Interviewer: What is the target, and where does the binder sit?

Designer: It is the Toprim domain of the recombination protein RecR from Thermus thermophilus. An 83-residue minibinder lays its strands across a target helix and the neighbouring loops. All structures and effects on binding here are computed predictions, not measurements.

Interviewer: The target sequence is SLLAVVESVADLYALERSGEFRGLYHVLGGALNPLEGIGPKELNLEGLFRRLEGVEEVVLATSMTVEGEATALYLAEELKKRGVRVTRPAYGLP

The starting binder is MSRLERRITSLIKKFSKENPNFAVLFIKHGDSYMVIVYDKDDKRRIVQLAVGFDKNGEILFATDVDPRLIDFKNEILEILAEA

Modelled complex:
Amino acid sequence: SLLAVVESVADLYALERSGEFRGLYHVLGGALNPLEGIGPKELNLEGLFRRLEGVEEVVLATSMTVEGEATALYLAEELKKRGVRVTRPAYGLP
Amino acid sequence: MSRLERRITSLIKKFSKENPNFAVLFIKHGDSYMVIVYDKDDKRRIVQLAVGFDKNGEILFATDVDPRLIDFKNEILEILAEA
Repeated sequence: SLLAVVESVADLYALERSGEFRGLYHVLGGALNPLEGIGPKELNLEGLFRRLEGVEEVVLATSMTVEGEATALYLAEELKKRGVRVTRPAYGLP
Repeated sequence: MSRLERRITSLIKKFSKENPNFAVLFIKHGDSYMVIVYDKDDKRRIVQLAVGFDKNGEILFATDVDPRLIDFKNEILEILAEA
């Protein structure tokens, strides 16, 4: 009962091909952008919050960009309020 | 502005003056914060450092860093430890 949050279908495909993750996916269709004002209402977050039953851990697999980190911060805060364990995979390691 | 926020803001101003090639963002969501550093000229805004923390100074997550940013990261961590 792992759930990986990704920004796009392409990211889902890449993670599936890697073999490093086995679980469910939620595709946001984008990322928060604090520089351009793309907020949480522009993303499909209600669908994410409605599917948390039975989920033991949410893996925040958003990109290592300003947008991806801003999205991870937002989701970490919101998911912790809902009692779900949240992790962010290591990135930038060889 | 809280004491934690003032200290981080002051550190960011010093860092930015000394390191003009980097951009620094200090963002807030709820009771959580993040300091993000990236190259000003990088259109993809690939993160060179991100440190997420809460209002009590507890670290939520932090990236591995470019070697040029180790001292800055450590200064952030020192401020958080004193919160």

The first round pairs Ala50→Tyr with Leu60→Gln. What happens?

Designer: Ala50, on strand 3, rests against target Glu69, while Leu60, on strand 4, grazes target Leu73 and Lys80. The pair ranks far lower than the start, which remains our baseline, the design to beat. The binder can no longer be placed reliably. Tyrosine may crowd Glu69, but either mutation could be responsible.

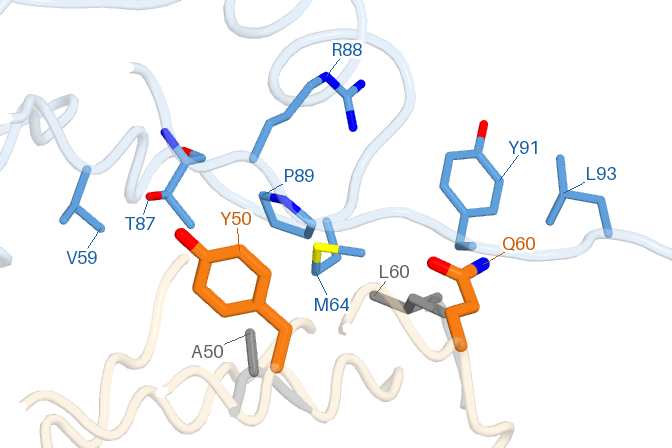
Ala50→Tyr and Leu60→Gln, old binder overlaid on the new pose, with old side chains gray, new ones orange and target residues, including Met64, Arg88 and Tyr91, blue. These views use one predicted model apiece and draw its polar contacts as dashes; only those that persist from model to model count as bonds in the text.

Interviewer: What about Thr63→Tyr, on strand 4?

Designer: Thr63 lies against target Tyr91. The mutation is predicted to be tolerated, without gain, and is not kept. Tyrosine reaches target Met64 and hydrogen-bonds to Glu69, but contacts with target Leu35 and Ala70 disappear elsewhere, perhaps cancelling the benefit.

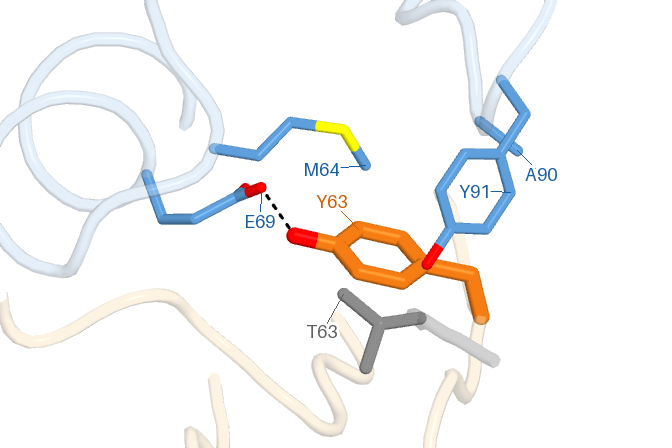
Thr63→Tyr with target Met64, Glu69, Ala90 and Tyr91.

Interviewer: And Val47→Ser?

Designer: This loop valine shares a backbone hydrogen bond with target Met64 and touches Met64, Thr65, Val66 and Glu69. Serine ranks higher and joins the baseline. It keeps the backbone bond and adds a hydrogen bond to Glu69, whose carboxylate probably prefers a small hydroxyl to a methyl group.

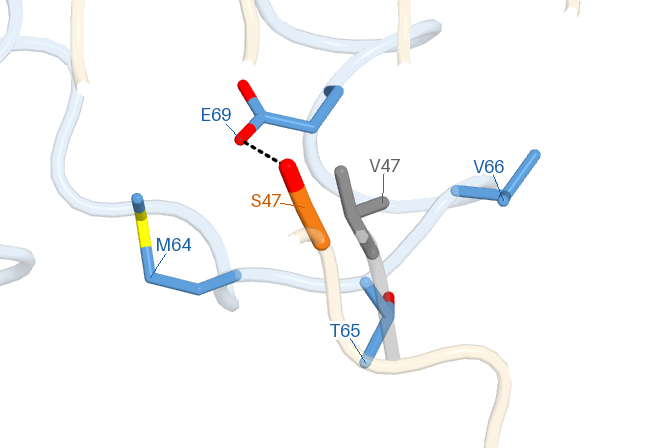
Val47→Ser with target Met64, Thr65, Val66 and Glu69.

Interviewer: How does His29→Lys fare, on strand 1?

Designer: His29 sits against target Tyr74 and Glu77 and hydrogen-bonds to Glu78. Lysine is expected to reduce affinity, so histidine stays. The lysine touches target Leu73 and Tyr74 but pairs with neither glutamate. The ring's shape and bonding geometry seem to matter more than positive charge.

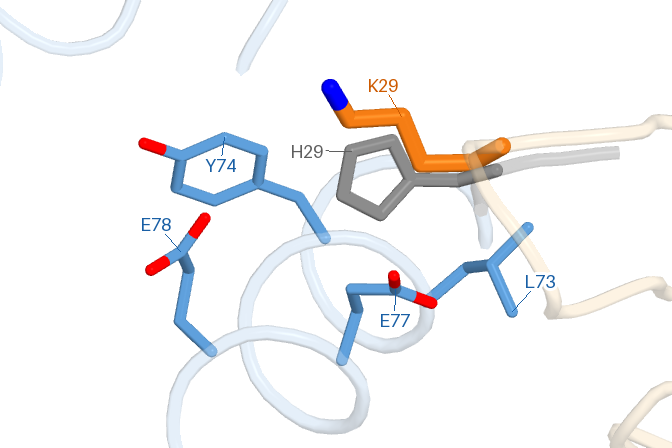
His29→Lys with target Leu73, Tyr74, Glu77 and Glu78.

Interviewer: What comes of Val65→Leu with Ile70→Arg?

Designer: Val65, in a loop, contacts target Tyr91, and Ile70, on helix 2, has no lasting partner. The pair ranks about level with the baseline and is set aside. Leucine meets the same tyrosine and arginine finds no stable contact, which may be why little changes.

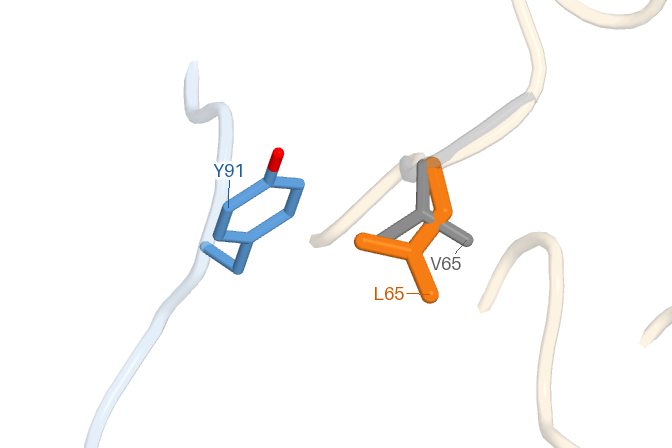
Val65→Leu with target Tyr91, the old binder overlaid on the new pose.

Interviewer: And Ser47→Ile together with Leu60→Tyr?

Designer: Ser47 hydrogen-bonds to target Glu69, and Leu60 leans on target Lys80. This variant is less likely to bind, by the model, and is dropped. Isoleucine keeps the backbone bond to target Met64 but loses the bond to Glu69, while tyrosine lies on target Leu73 and Ala76. The missing serine hydroxyl is a plausible cause, though this round cannot separate the mutations.

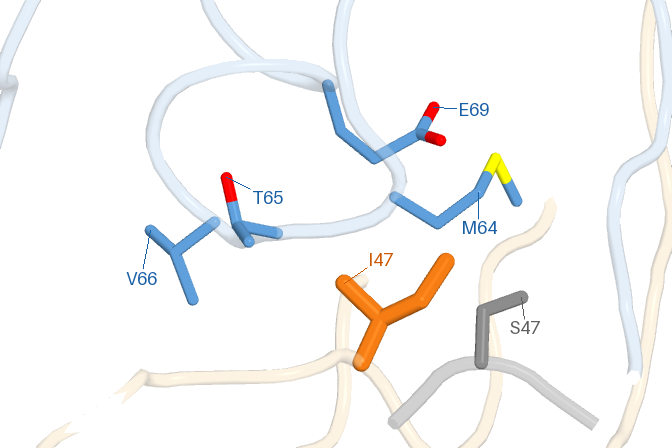
Ser47→Ile with target Met64, Thr65, Val66 and Glu69.

Interviewer: What does Ser47→Asn do?

Designer: It puts another polar group where serine meets target Met64, Thr65 and Glu69. This is predicted to be severely damaging, so serine remains. No reliable pose emerges from which to read contacts. Polarity alone seems insufficient, and the larger amide may not fit.

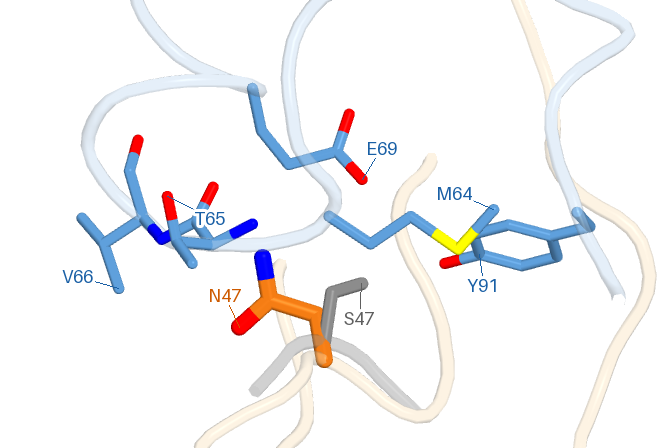
Ser47→Asn with target Met64, Thr65, Val66, Glu69 and Tyr91.

Interviewer: How about Asp64→Phe, on strand 4?

Designer: Asp64 only brushes target Ala90. Phenylalanine is expected to enhance affinity and is carried forward. It has no consistent target partner, so the contacts do not explain the gain. Phenylalanine generally suits strands better than aspartate, which might help.

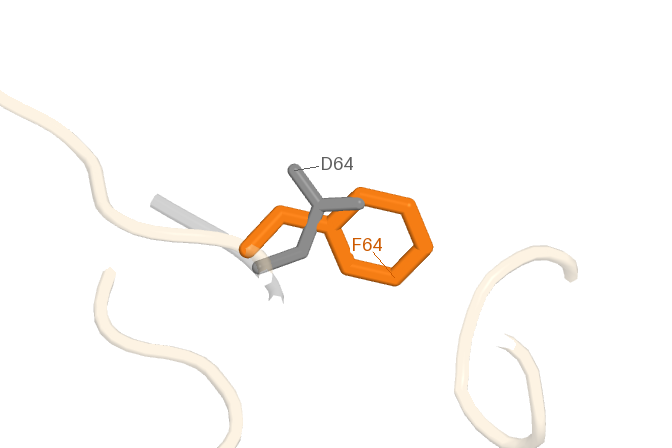
Asp64→Phe, the old binder overlaid on the new pose, with no target residue near enough to draw.

Interviewer: And Met34→Ala, on strand 2?

Designer: Met34 presses on Glu69 and Leu73 of the target helix. Alanine ranks higher and enters the baseline. It retains only Leu73, but binder Asp31 gains a backbone hydrogen bond to target Glu77, binder Asp54 a salt bridge with target Lys80, and binder Phe61 a contact with Leu73. Removing bulk probably lets the sheet settle against the helix.

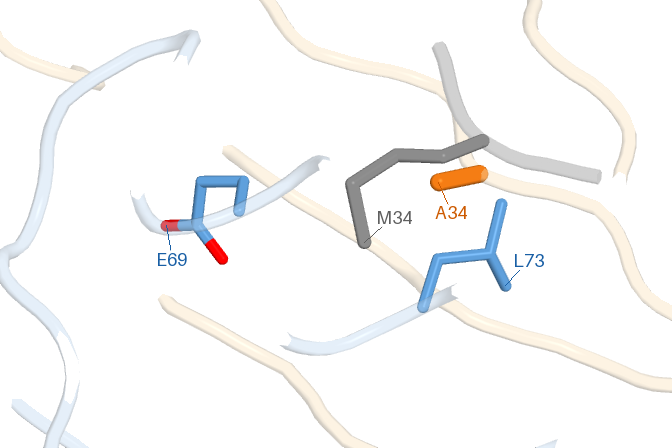
Met34→Ala with target Glu69 and Leu73.

Interviewer: What follows from Ala62→Ile, on strand 4?

Designer: Ala62 lightly touches target Ala90 and Leu93. Expected affinity is essentially unchanged, and the baseline stands. Isoleucine skims target Ala90 and Tyr91, and binder Phe64 gains a backbone bond to target Gly92, without evident benefit.

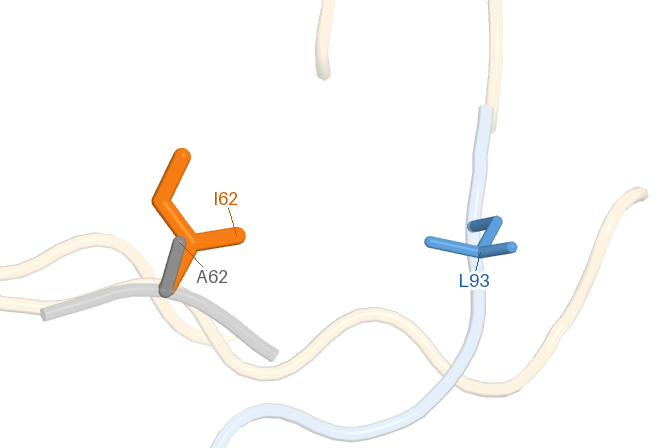
Ala62→Ile with target Leu93.

Interviewer: And Ile70→Arg by itself?

Designer: Ile70 has no persistent contact with the target. The variant is about as likely to bind, by the model, and is not kept. Arginine also lacks a partner, consistent with that result, although binder Lys73 now touches target Leu93.

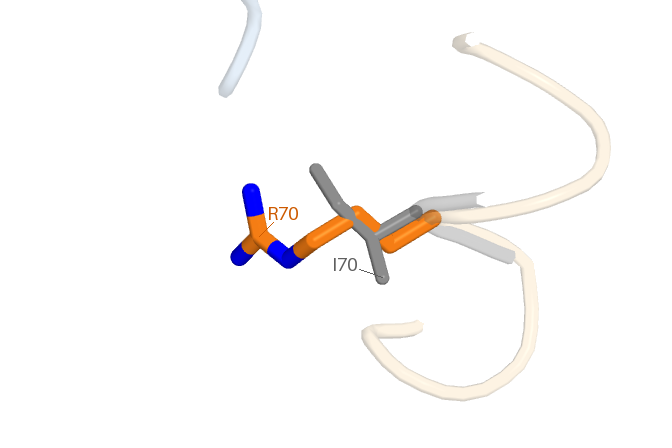
Ile70→Arg, with no target residue near enough to draw.

Interviewer: What about Leu60→Tyr alone?

Designer: Leu60 is just within reach of target Leu73, Ala76 and Lys80. Tyrosine ranks about the same, so leucine stays. The ring packs against those residues and its hydroxyl bonds to target Glu77, but binder Asp31 loses its bond to that glutamate, possibly an even trade. This points to Ser47→Ile as the trouble in the earlier pair, though the baseline has since changed.

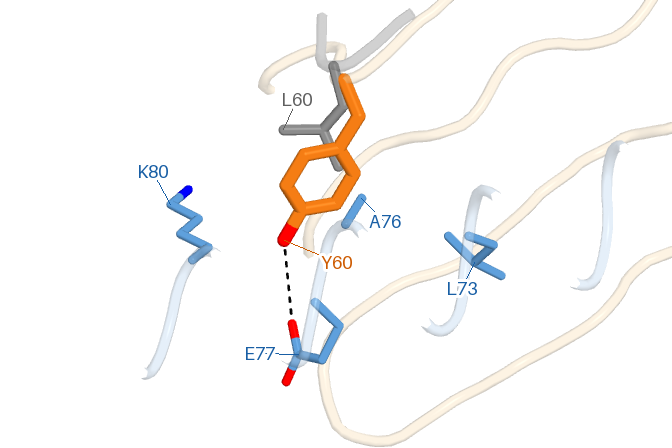
Leu60→Tyr with target Leu73, Ala76, Glu77 and Lys80.

Interviewer: How does Ile46→Thr compare?

Designer: This loop isoleucine makes only glancing contact with target Met64 and Thr65. Threonine is predicted to be tolerated, no more, and is not adopted. Its contact is equally faint, suggesting that this side chain contributes little.

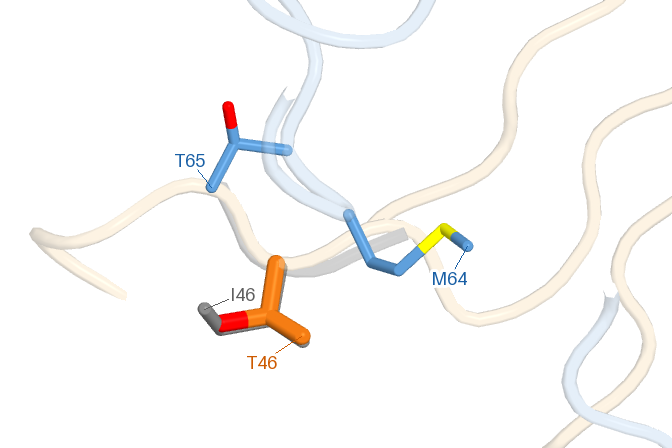
Ile46→Thr with target Met64 and Thr65.

Interviewer: What if Ala62→Ile and Ile70→Arg come together?

Designer: Ala62 still grazes target Ala90 and Leu93, and Ile70 holds nothing steadily. The pair ranks slightly higher and becomes the baseline. Isoleucine brushes target Pro89, Ala90 and Tyr91, and arginine hydrogen-bonds to the backbone of target Pro94. Target Leu93 gains a backbone bond with binder Phe64 and a contact with binder Pro67. Neither mutation helps alone, so they may cooperate in holding the target's terminal loop.

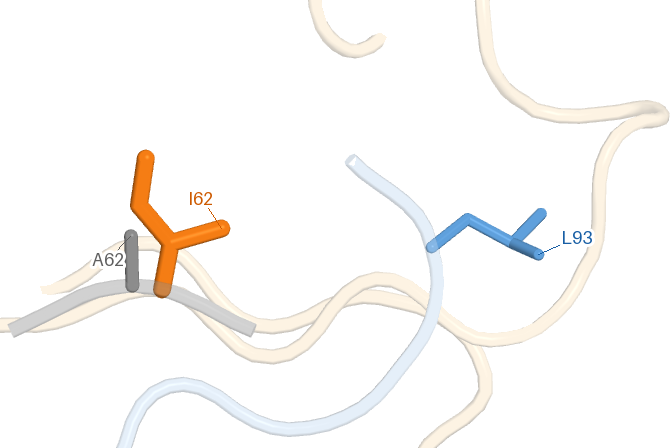
Ala62→Ile with target Leu93.

Interviewer: And the reversal, Ser47→Val?

Designer: Ser47 now hydrogen-bonds to target Glu69 and the Met64 backbone, besides its own backbone pairing. Restoring valine is expected to reduce affinity, so serine is retained. Valine adds packing against target Met64 and Val66 but, of those bonds, keeps only the backbone pairing. Nonpolar contact apparently cannot replace the hydroxyl.

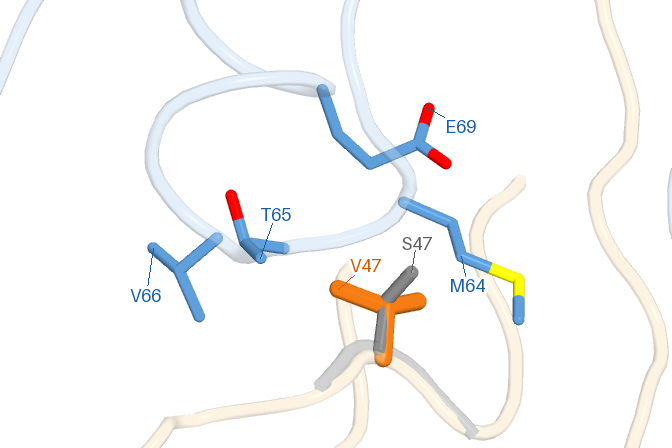
Ser47→Val with target Met64, Thr65, Val66 and Glu69.

Interviewer: What happens with Ile27→Phe, on strand 1?

Designer: Ile27 covers target Ala70 and Leu73. The ranking hardly moves, and isoleucine stays. Phenylalanine keeps Ala70 and exchanges Leu73 for target Pro34 and Val66, probably swapping one hydrophobic patch for a comparable one.

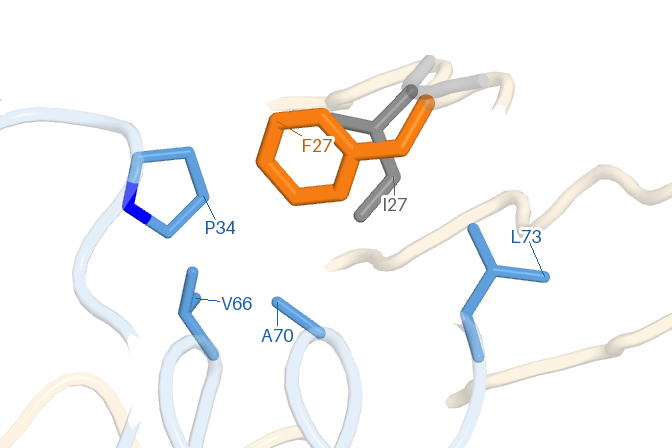
Ile27→Phe with target Pro34, Val66, Ala70 and Leu73.

Interviewer: And Val65→Leu on its own?

Designer: In this baseline Val65 scarcely reaches target Met64, Gly92 and Leu93. Leucine is predicted to be advantageous and is kept. It packs against Met64, its extra length plausibly closing a hydrophobic gap. In the earlier, neutral pairing it meets target Tyr91 instead, so its value seems to depend on its surroundings.

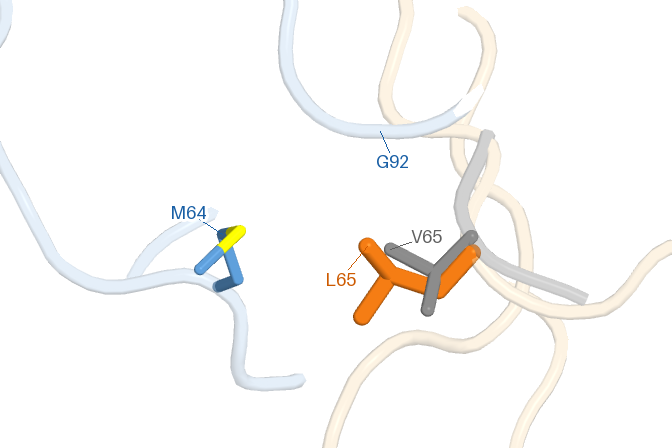
Val65→Leu with target Met64 and Gly92.

Interviewer: Which design is best overall?

Designer: The one carrying Met34→Ala, Val47→Ser, Ala62→Ile, Asp64→Phe, Val65→Leu and Ile70→Arg. It ranks far higher than the start, with a confidently predicted interface. Its sequence is MSRLERRITSLIKKFSKENPNFAVLFIKHGDSYAVIVYDKDDKRRISQLAVGFDKNGEILFITFLDPRLRDFKNEILEILAEA

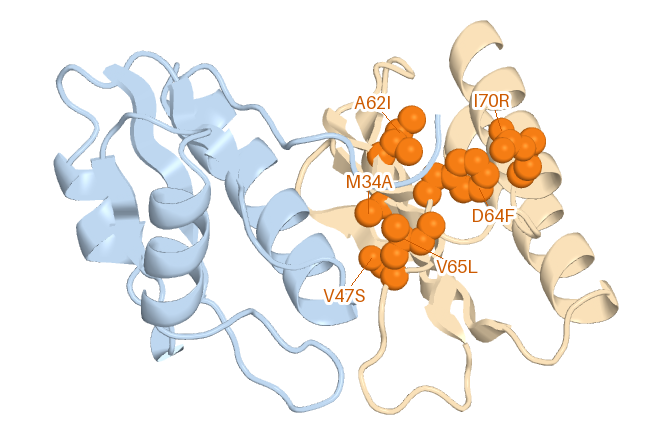
The final complex, target pale blue and binder pale orange, with side chains that differ from the start as orange spheres.

Interviewer: So what does this target want from a binder?

Designer: The predictions favor a small hydroxyl at binder position 47, where serine bonds to target Glu69 and the Met64 backbone. Facing the target helix, they favor a small side chain at 34 and histidine over lysine at 29, beside target Tyr74 and Glu78. Either isoleucine or phenylalanine supplies hydrophobic contact at 27.

They also favor leucine at binder position 65, against target Met64, and phenylalanine over aspartate at 64. Binder Ile62 and Arg70 add a little together. In the final model, the backbones of binder Ile62 and Phe64 pair with the target's Tyr91 to Leu93 stretch. Binder Arg45 forms a salt bridge with target Glu67, and binder Phe61 packs against target Ala72, Leu73 and Arg88, though no round tests either.

Interviewer: And what should a design avoid?

Designer: The predictions disfavor valine, asparagine and probably isoleucine at binder position 47, lysine at 29, methionine's bulk at 34, and Tyr50 combined with Gln60. Tyrosine at 60 or 63 adds contacts without a predicted gain, as others are lost. Against the target helix, the predictions favor a close fit and well-placed hydrogen bonds over added size.